The surface that the binder covers is a mixed one. Helices and loops come together there, with acidic residues crowded along one side, tryptophans exposed near the middle, and polar and basic side chains toward the far edge. It belongs to a DUF4274 domain-containing protein from Planctomycetia, and the binder is a small helical protein of 64 residues. Every structure and every outcome described here comes from computation; none has been measured.

Target sequence: MQTPVQKHEWVAQYNWDDGLDPIWPIVDDEETEFATALMIYWRLDGPWFEAGATAEVKRLHDTVSERLTSGFYSSRNLQYHPIEDNQLSKTQVYKLRKSGLPSELVQPRYFDPDQQKQ

Starting binder sequence: LEEFIEAFASIPYEEFRNAKNALRRLKDAGYGDDPVYQLLARAFKEAKPLRRELRREERERERQ

Structure prediction before any mutation:
């Protein structure tokens, strides 16, 4: 069993040309960090996911998206920052917010050590 | 076209992902109708199944 940090780093370095089978156990685990599941969502093209993708990719993308928004992943000890990791421009962020995408999928709130003393 | 497909198929996965992000930025900046953009976007899309096949072959060799 991987620690949360080990699981997150494994996903960060995963070669997605190897397919989706190893990702499913991570998505299905309620103890998976929100940040790790969010990274998976973005590696599956996030909000730019197209209907032309294979049924398997669509099933995984829709599953992780629903679970991110429904609170299935309650652990927030790790951080993932989609804007930086996906090199989003300010124009792209603006367009995503106007499209109605939940802000937690683009600019999630994390525990900030500096803010703990407020 | 084929030269760009081969290029996209041969780069490390991290660089492939960087290329995807860059193409997306170009599309959102208004270059979606530019012929060079369309050529690169098509080559990127066609490289995906080739990358999966090459990766499968590489993993088979590693087991031997």
């Amino acid at each position: 069993m991987q620690t949360p940090v080990q699981k997150h780093e494994w996903v960060a370095q995963y070669n997605w040309d190897d397919g989706l089978d190893p990702i499913w156990p991570i998505v299905d685990d309620e103890e998976t960090e929100f940040a790790t599941a969010l990274m998976i969502y973005w590696r599956l093209d996030g909000p730019w996911f197209e209907a032309g993708a294979t049924a398997e990719v669509k099933r995984l993308h829709d599953t992780v998206s629903e679970r991110l928004t429904s609170g299935f992943y309650s652990s927030r000890n790790l951080q993932y920052h989609p804007i930086e990791d996906n090199q989003l421009s300010k124009t792209q962020v603006y367009k995503l917010r106007k499209s109605g995408l939940p802000s937690e999928l683009v600019q999630p709130r994390y525990f900030d050590p500096d803010q703990q003393k407020q | 076209l084929e030269e760009f497909i081969e290029a996209f198929a041969s780069i490390p996965y991290e660089e492939f992902r960087n290329a995807k992000n860059a193409l997306r930025r170009l599309k959102d900046a208004g270059y979606g109708d530019d012929p060079v953009y369309q050529l690169l976007a098509r080559a990127f899309k066609e490289a995906k199944p080739l990358r999966r096949e090459l990766r499968r072959e590489e993993r088979e060799r590693e087991r031997q």

The binder meets the target through its second and third helices. On helix 2, the binder's Y13 rests against the target's N15 and W16. R17 pairs with D85 while lying close to the like-charged R43, K20 pairs with D45, N21 touches N86, and R24 lies against W48. R25 hydrogen-bonds to Q87, and D28 reaches Q92 and K95. On helix 3, four binder arginines, R51, R52, R55 and R59, face the target's acidic D17 and D18. This design is the first current lead.

Trial 1 makes two swaps, N21V and R59K. Together they are predicted to be harmful, and the current lead stays. V21 shifts from N86 to the neighboring Q87. K59 keeps the salt bridge with D18 but no longer packs against it, and R25 and R52 each lose a contact nearby. Lysine preserves the charge, so a likely reason is poorer packing rather than lost charge, though the two swaps can't be separated.

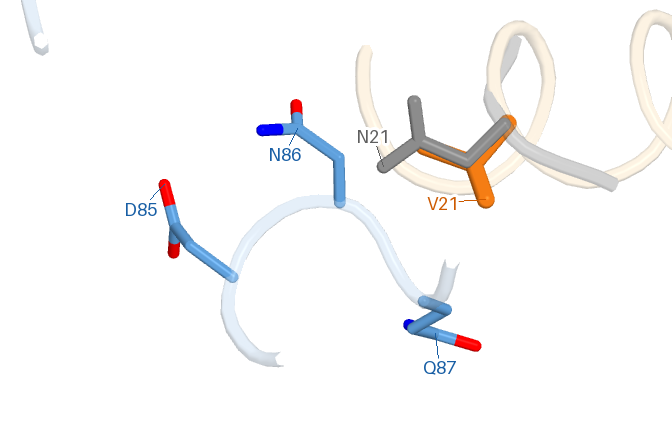
Close-up of N21V, with the old side chain in gray, the new one in orange and the target's D85, N86 and Q87 in blue. Dashes in these pictures mark polar contacts in a single prediction; the description keeps to bonds found in a majority of the models.

Trial 2 combines R17L, R24G and R52E. Predicted affinity decreases sharply, and the lead is unchanged. In the lead, R17 has a salt bridge with D85, R24 packs against W48, and R52 lies on D17. With the swaps, the model no longer settles on a way to dock the binder, so there are no new contacts to read. Two of the swaps remove positive charge near acidic target residues, which probably matters, but the trio hides each one's share.

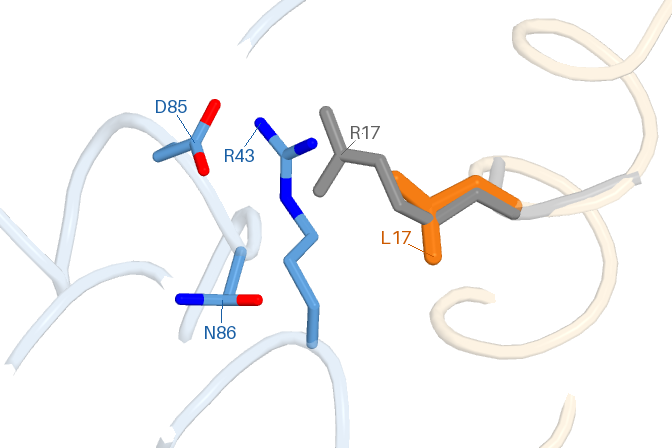
Close-up of R17L laid onto the earlier design's pose, with the target's R43, D85 and N86.

Trial 3 pairs K20A with R51Y. The two are predicted to destabilize the complex badly, so the lead holds. Before the change, K20 forms a salt bridge with D45 and R51 forms one with D17; afterward no dependable docking remains. Neither alanine nor tyrosine carries a positive charge to offer those aspartates, a plausible reason for the loss. Which swap does more of the damage is not resolved.

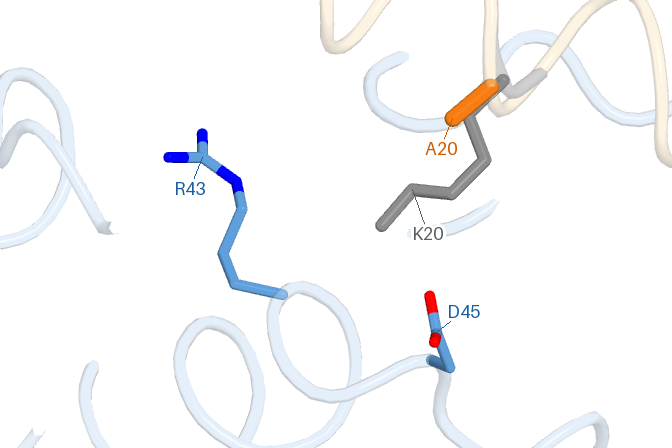
Close-up of K20A laid onto the earlier design's pose, with the target's R43 and D45.

Trial 4 pairs K20R with D28W. Computed binding goes down a great deal, and the lead again stays. D28 had a salt bridge with K95 and a hydrogen bond to Q92, while K20 paired with D45. Since arginine keeps the positive charge at position 20, the bulky, uncharged tryptophan at 28 is the easier suspect. That remains a guess, because the swaps were made together and the predicted interface is lost as a whole.

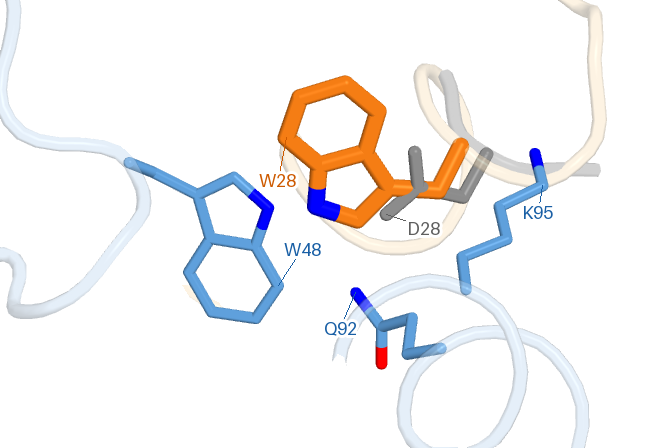
Close-up of D28W laid onto the earlier design's pose, with the target's W48, Q92 and K95.

Trial 5 is a single swap, R24W. It is predicted to be harmful, and the lead does not change. Yet W24 does what one might hope of a large aromatic side chain: it still packs against W48 and now touches D45 too. The only listed loss is elsewhere, where R52 no longer packs on D17. These contacts don't really account for the drop.

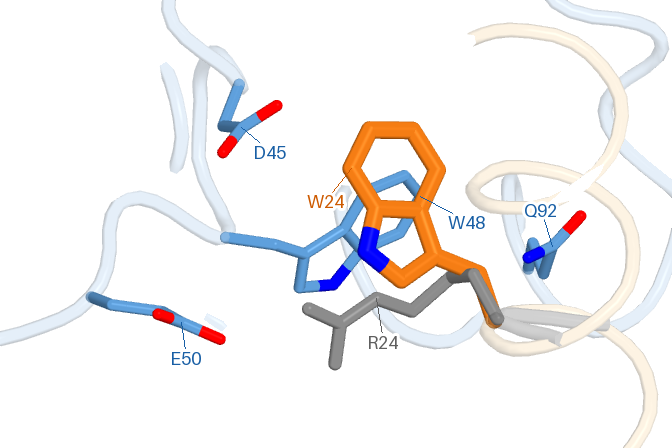
Close-up of R24W, with the target's D45, W48, E50 and Q92.

Trial 6 is also a single swap, D28S. Predicted affinity increases, and the design with S28 becomes the current lead. On paper the binder gives something up: the salt bridge with K95 and the hydrogen bond to Q92 both go. S28 still packs against Q92, and its backbone still hydrogen-bonds to K95. Perhaps a small, uncharged side chain simply fits this spot more easily; the contact list alone would not have predicted the gain.

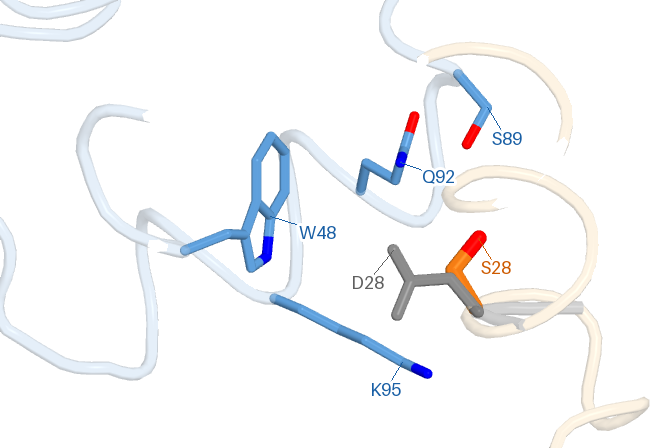
Close-up of D28S, with the target's W48, S89, Q92 and K95.

Trial 7 builds on that lead with Y13K, N21I and R24W. The combination is predicted to be very harmful and is not kept. In the lead, Y13 packs on N15, W16 and D17, N21 on N86, and R24 on D45 and W48, with a salt bridge to D45 as well. None of this survives as a dependable predicted interface. The contacts don't show which swap is responsible, or whether the trouble lies in the combination.

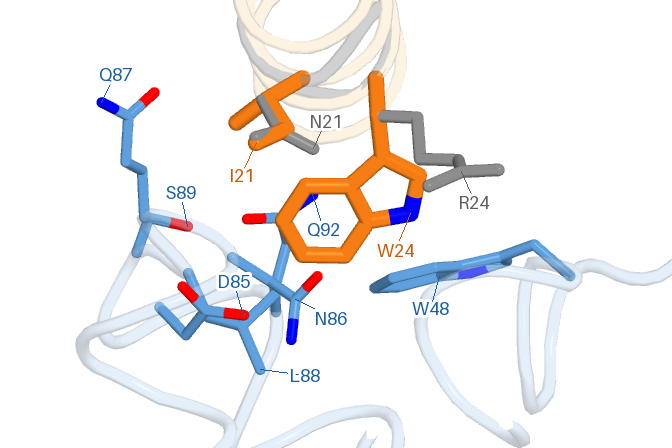
Close-up of R24W and N21I laid onto the earlier design's pose, with the target's W48, D85, N86, Q87, L88, S89 and Q92.

Trial 8 tests R51Y by itself. It is predicted to destabilize the complex severely, and the lead stays. R51 packs on D17 and forms a salt bridge with it. Tyrosine is large enough to make contact but has no positive charge to pair with the aspartate, which is the likely problem. Here, unlike in trial 3, no second swap shares the blame.

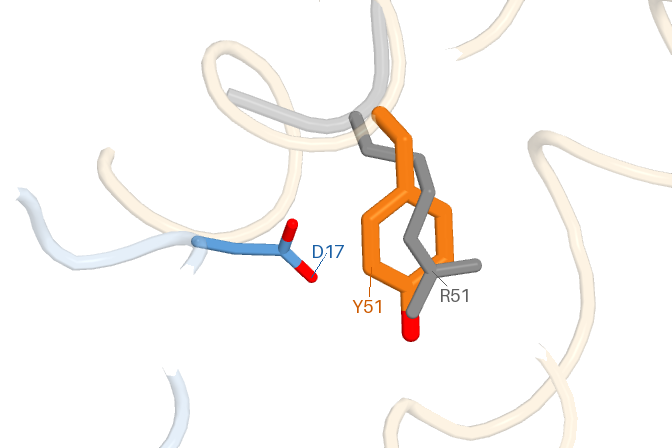
Close-up of R51Y laid onto the earlier design's pose, with the target's D17.

Trial 9 returns to Y13K and R24W, this time leaving N21 alone. Computed binding goes up, and the pair is carried forward into a new lead. K13 keeps only the contact with N15. W24 now packs against W42, D45, W48 and N86, a much broader footprint than R24 had. It gives up the salt bridge with D45, but the binder's K48 picks one up. R51 loses its packing on D17. A sensible inference is that an aromatic side chain suits this tryptophan-rich patch when another residue can pair with D45. R24W was unfavorable alone in the starting design, so its value seems to depend on its surroundings.

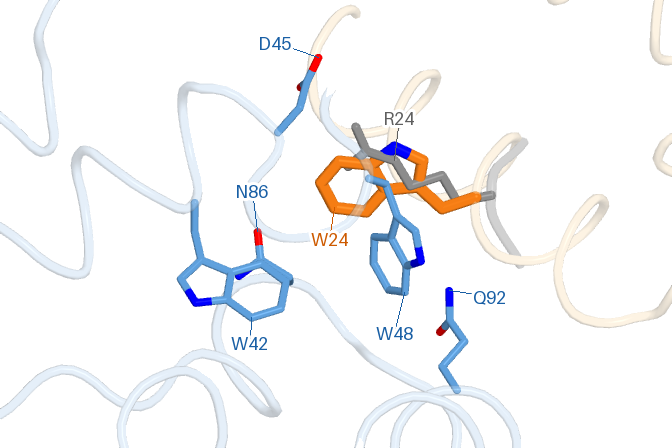
Close-up of R24W, with the target's W42, D45, W48, N86 and Q92.

Trial 10 makes three swaps, N21Y, R51K and R55M. Predicted affinity decreases sharply, and the lead stands. N21 had touched N86, R51 had paired with D17, and R55 had both packed on D17 and D18 and formed a salt bridge with D18. The docking is lost with all three in place. R51K keeps its positive charge, whereas R55M discards one beside two aspartates, so the latter is a reasonable suspect, though not an isolated one.

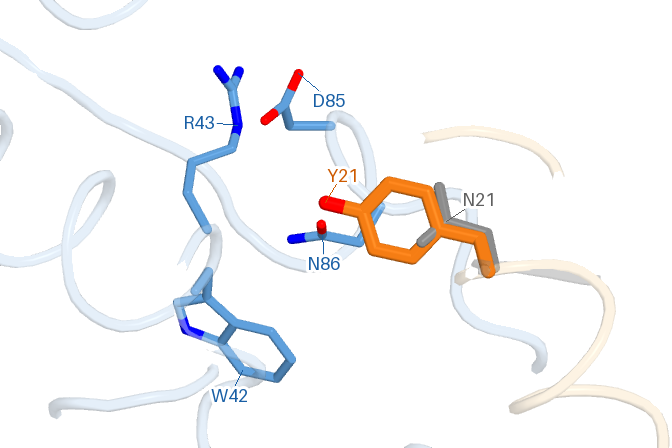
Close-up of N21Y laid onto the earlier design's pose, with the target's W42, R43, D85 and N86.

Trial 11 brings in F4L, N21I and D33E. The set is predicted to be helpful, and it becomes part of the current lead. I21 packs on both N86 and Q87, where N21 touched only N86, and S28 gains a hydrogen bond to Q92. Positions 4 and 33 have no steady contact with the target before or after. The wider reach of the larger, nonpolar isoleucine may help, but the credit belongs to the set. Trial 7 had this same isoleucine alongside K13 and W24 and lost its docking; what differs now is F4L and D33E. The contacts don't explain why those two should matter.

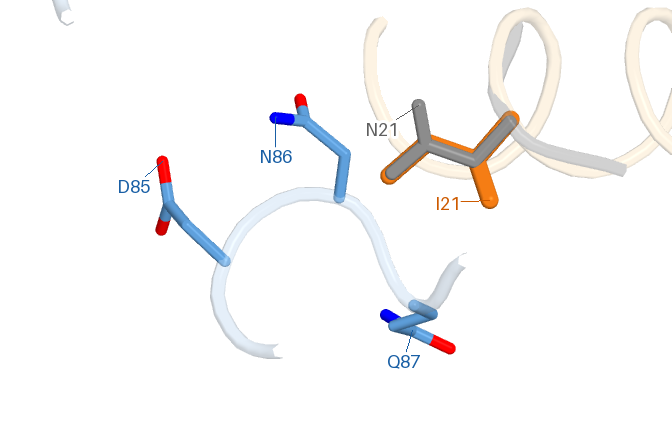
Close-up of N21I, with the target's D85, N86 and Q87.

Trial 12 changes one residue, R55M. The swap is predicted to be very harmful, so the lead is kept. R55 packs on D17 and D18 and forms a salt bridge with D18. Methionine is long and flexible but uncharged, and so cannot replace that pairing. Made alone, the swap is enough to lose the predicted docking.

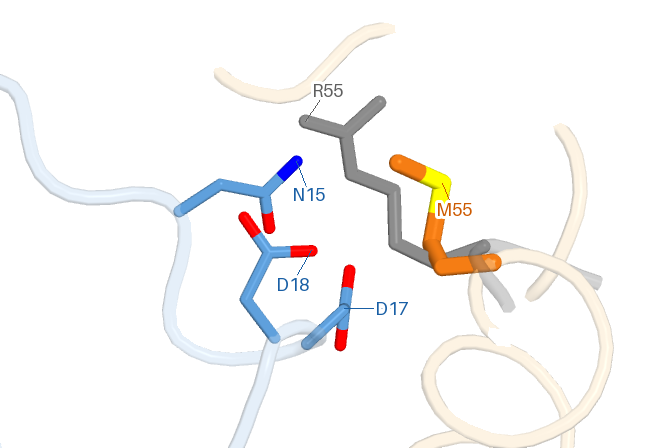
Close-up of R55M laid onto the earlier design's pose, with the target's N15, D17 and D18.

Trial 13 combines I21N, K45L and R51H. Together they are predicted to destabilize the complex strongly, and nothing is carried forward. I21 had packed on N86 and Q87, and R51 had a salt bridge with D17; K45 had only faint contact with E50 and G52. Histidine is a less dependable carrier of positive charge than arginine, which may weaken the pairing with D17. With three swaps at once, that remains one possibility among several.

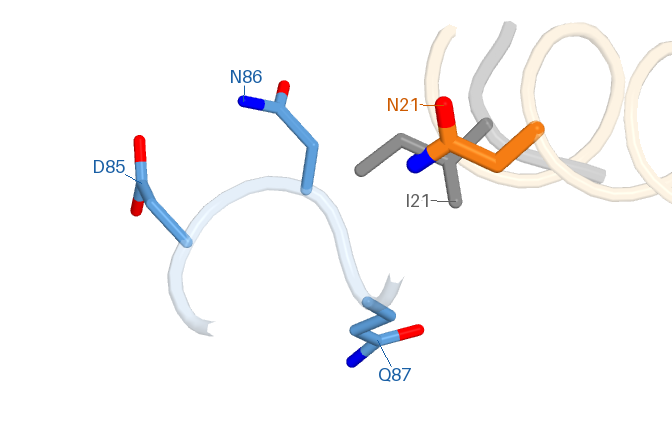
Close-up of I21N, with the target's D85, N86 and Q87.

Trial 14 is S28D, which puts the original aspartate back. Computed binding goes down, and S28 stays in the lead. D28 regains its salt bridge with K95 but loses the side-chain hydrogen bond to Q92. Nearby, W24 loses its packing on W42 and its backbone hydrogen bond to Q92. The disturbance around W24 may outweigh the added salt bridge. The result agrees with trial 6, so serine is favored over aspartate in two different versions of the binder.

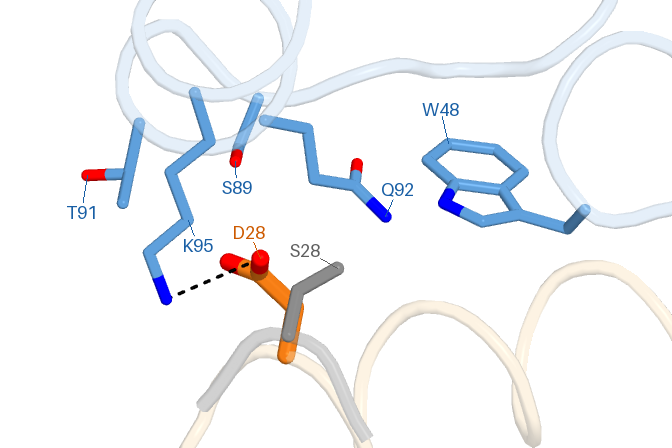
Close-up of S28D, with the target's W48, S89, T91, Q92 and K95.

Trial 15 swaps R55 again, this time as R55Y. Predicted affinity decreases sharply, and the lead remains. The arginine's packing on D17 and D18 and its salt bridge with D18 are given up, and the model finds no reliable placement for the binder. Tyrosine brings an aromatic ring and some polarity but no positive charge. Like methionine in trial 12, it probably fails for want of that charge.

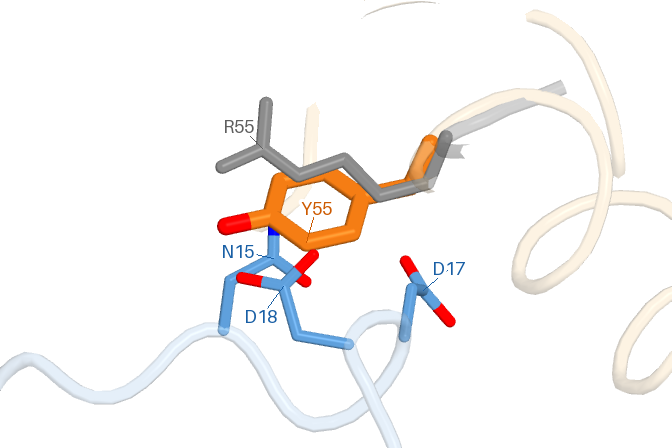
Close-up of R55Y laid onto the earlier design's pose, with the target's N15, D17 and D18.

Trial 16 is the single swap K13L. It is predicted to be very harmful, and the lead keeps its lysine. The side chain of K13 hydrogen-bonds to the backbone of the target's Q13 and packs on N15. Leucine's nonpolar side chain cannot make that hydrogen bond, a likely part of the reason, although losing the whole docking is more than one missing bond would readily explain.

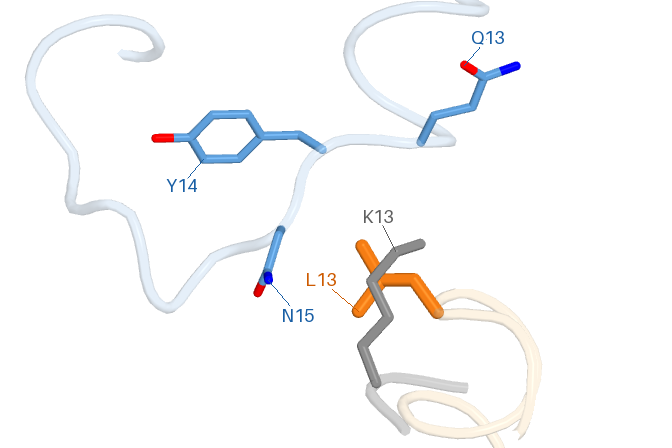
Close-up of K13L, with the target's Q13, Y14 and N15.

Trial 17 swaps three arginines, as R17M, R51M and R52D. The trio is predicted to destabilize the complex severely, leaving the lead as it was. R17 had a salt bridge with D85, along with hydrogen bonds to that residue's backbone and to N86. R51 had paired with D17, and R52 with E56. All three swaps remove positive charge facing acidic residues, and R52D adds a negative one. That shared loss is the likeliest reason, though no single swap can be held responsible.

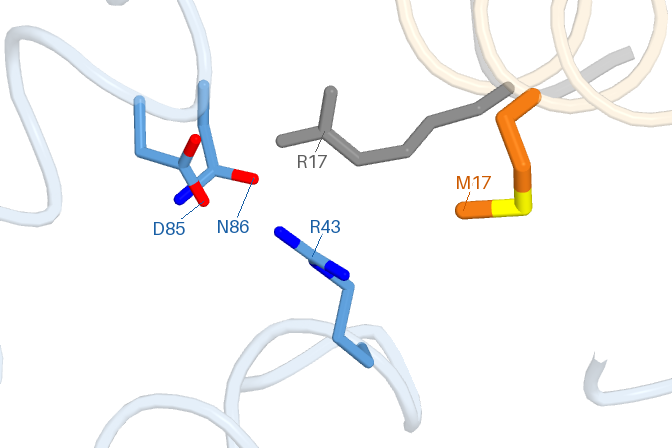
Close-up of R17M laid onto the earlier design's pose, with the target's R43, D85 and N86.

Trial 18 pairs R17I with K45M. Computed binding goes down sharply, and the lead is not replaced. R17 loses its salt bridge with D85 and its hydrogen bonds, while K45 had little contact with the target to lose. Isoleucine has no charge for D85, so R17I looks the more costly swap, but the pair was never split.

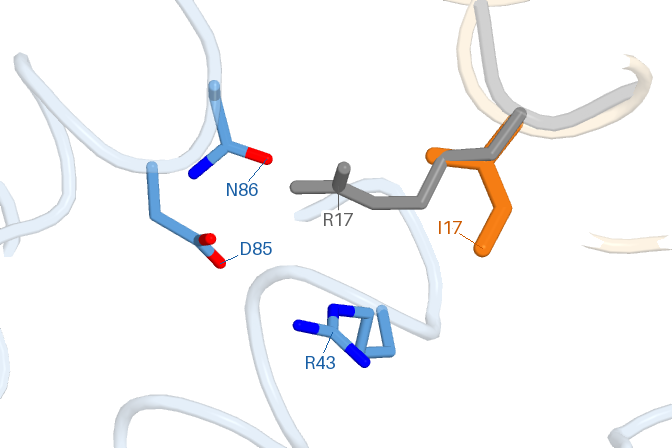
Close-up of R17I laid onto the earlier design's pose, with the target's R43, D85 and N86.

The overall best design is therefore the lead set in trial 11. It carries F4L, Y13K, N21I, R24W, D28S and D33E, and its predicted affinity is far higher than that of the starting binder.

Final binder sequence: LEELIEAFASIPKEEFRNAKIALWRLKSAGYGEDPVYQLLARAFKEAKPLRRELRREERERERQ

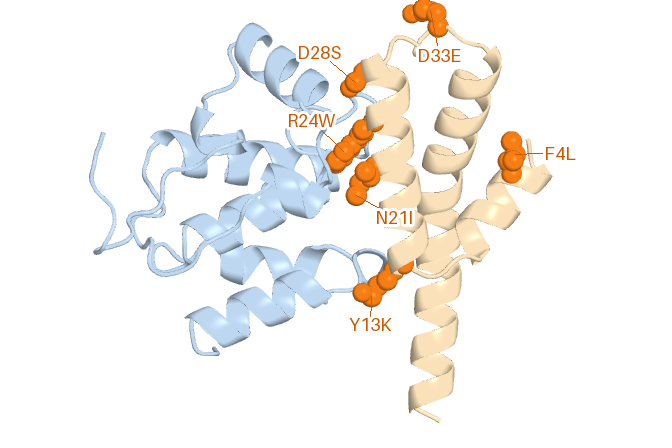
The whole final complex, with the target in pale blue, the binder in pale orange and the side chains that differ from the start as orange spheres.

What this target wants, as far as the predictions show, is positive charge against its acidic side. The clearest case is binder position 55, beside D17 and D18, where methionine and tyrosine each fail alone. Position 51, facing D17, also favors arginine: tyrosine fails alone, while lysine, histidine and methionine fail only in company. Arginine at 17, opposite D85, looks important too, since leucine, methionine and isoleucine all appear in failed sets, but none was tried alone. The same doubt covers K20 opposite D45, where even arginine was in a losing pair, and R52, where both acidic swaps came with others.

Elsewhere the needs differ. Position 28, near Q92 and K95, favors a small polar serine over aspartate, even at the cost of a salt bridge. Position 24, among W42, D45 and W48, can favor tryptophan, but only in a suitable setting. Position 13 does well with lysine in the improved designs, and leucine there is predicted to be very harmful. At 21, beside N86 and Q87, isoleucine belongs to the best design, though its own contribution is unproven and it failed in an earlier combination.

The predictions favor keeping the arginines that face acidic residues, avoiding uncharged or acidic replacements there, and matching each remaining position to its own neighbors. They also advise against judging a swap by its contact count alone, because a salt bridge gained can accompany weaker predicted binding, and a swap that fails in one version of the binder can belong to a better one.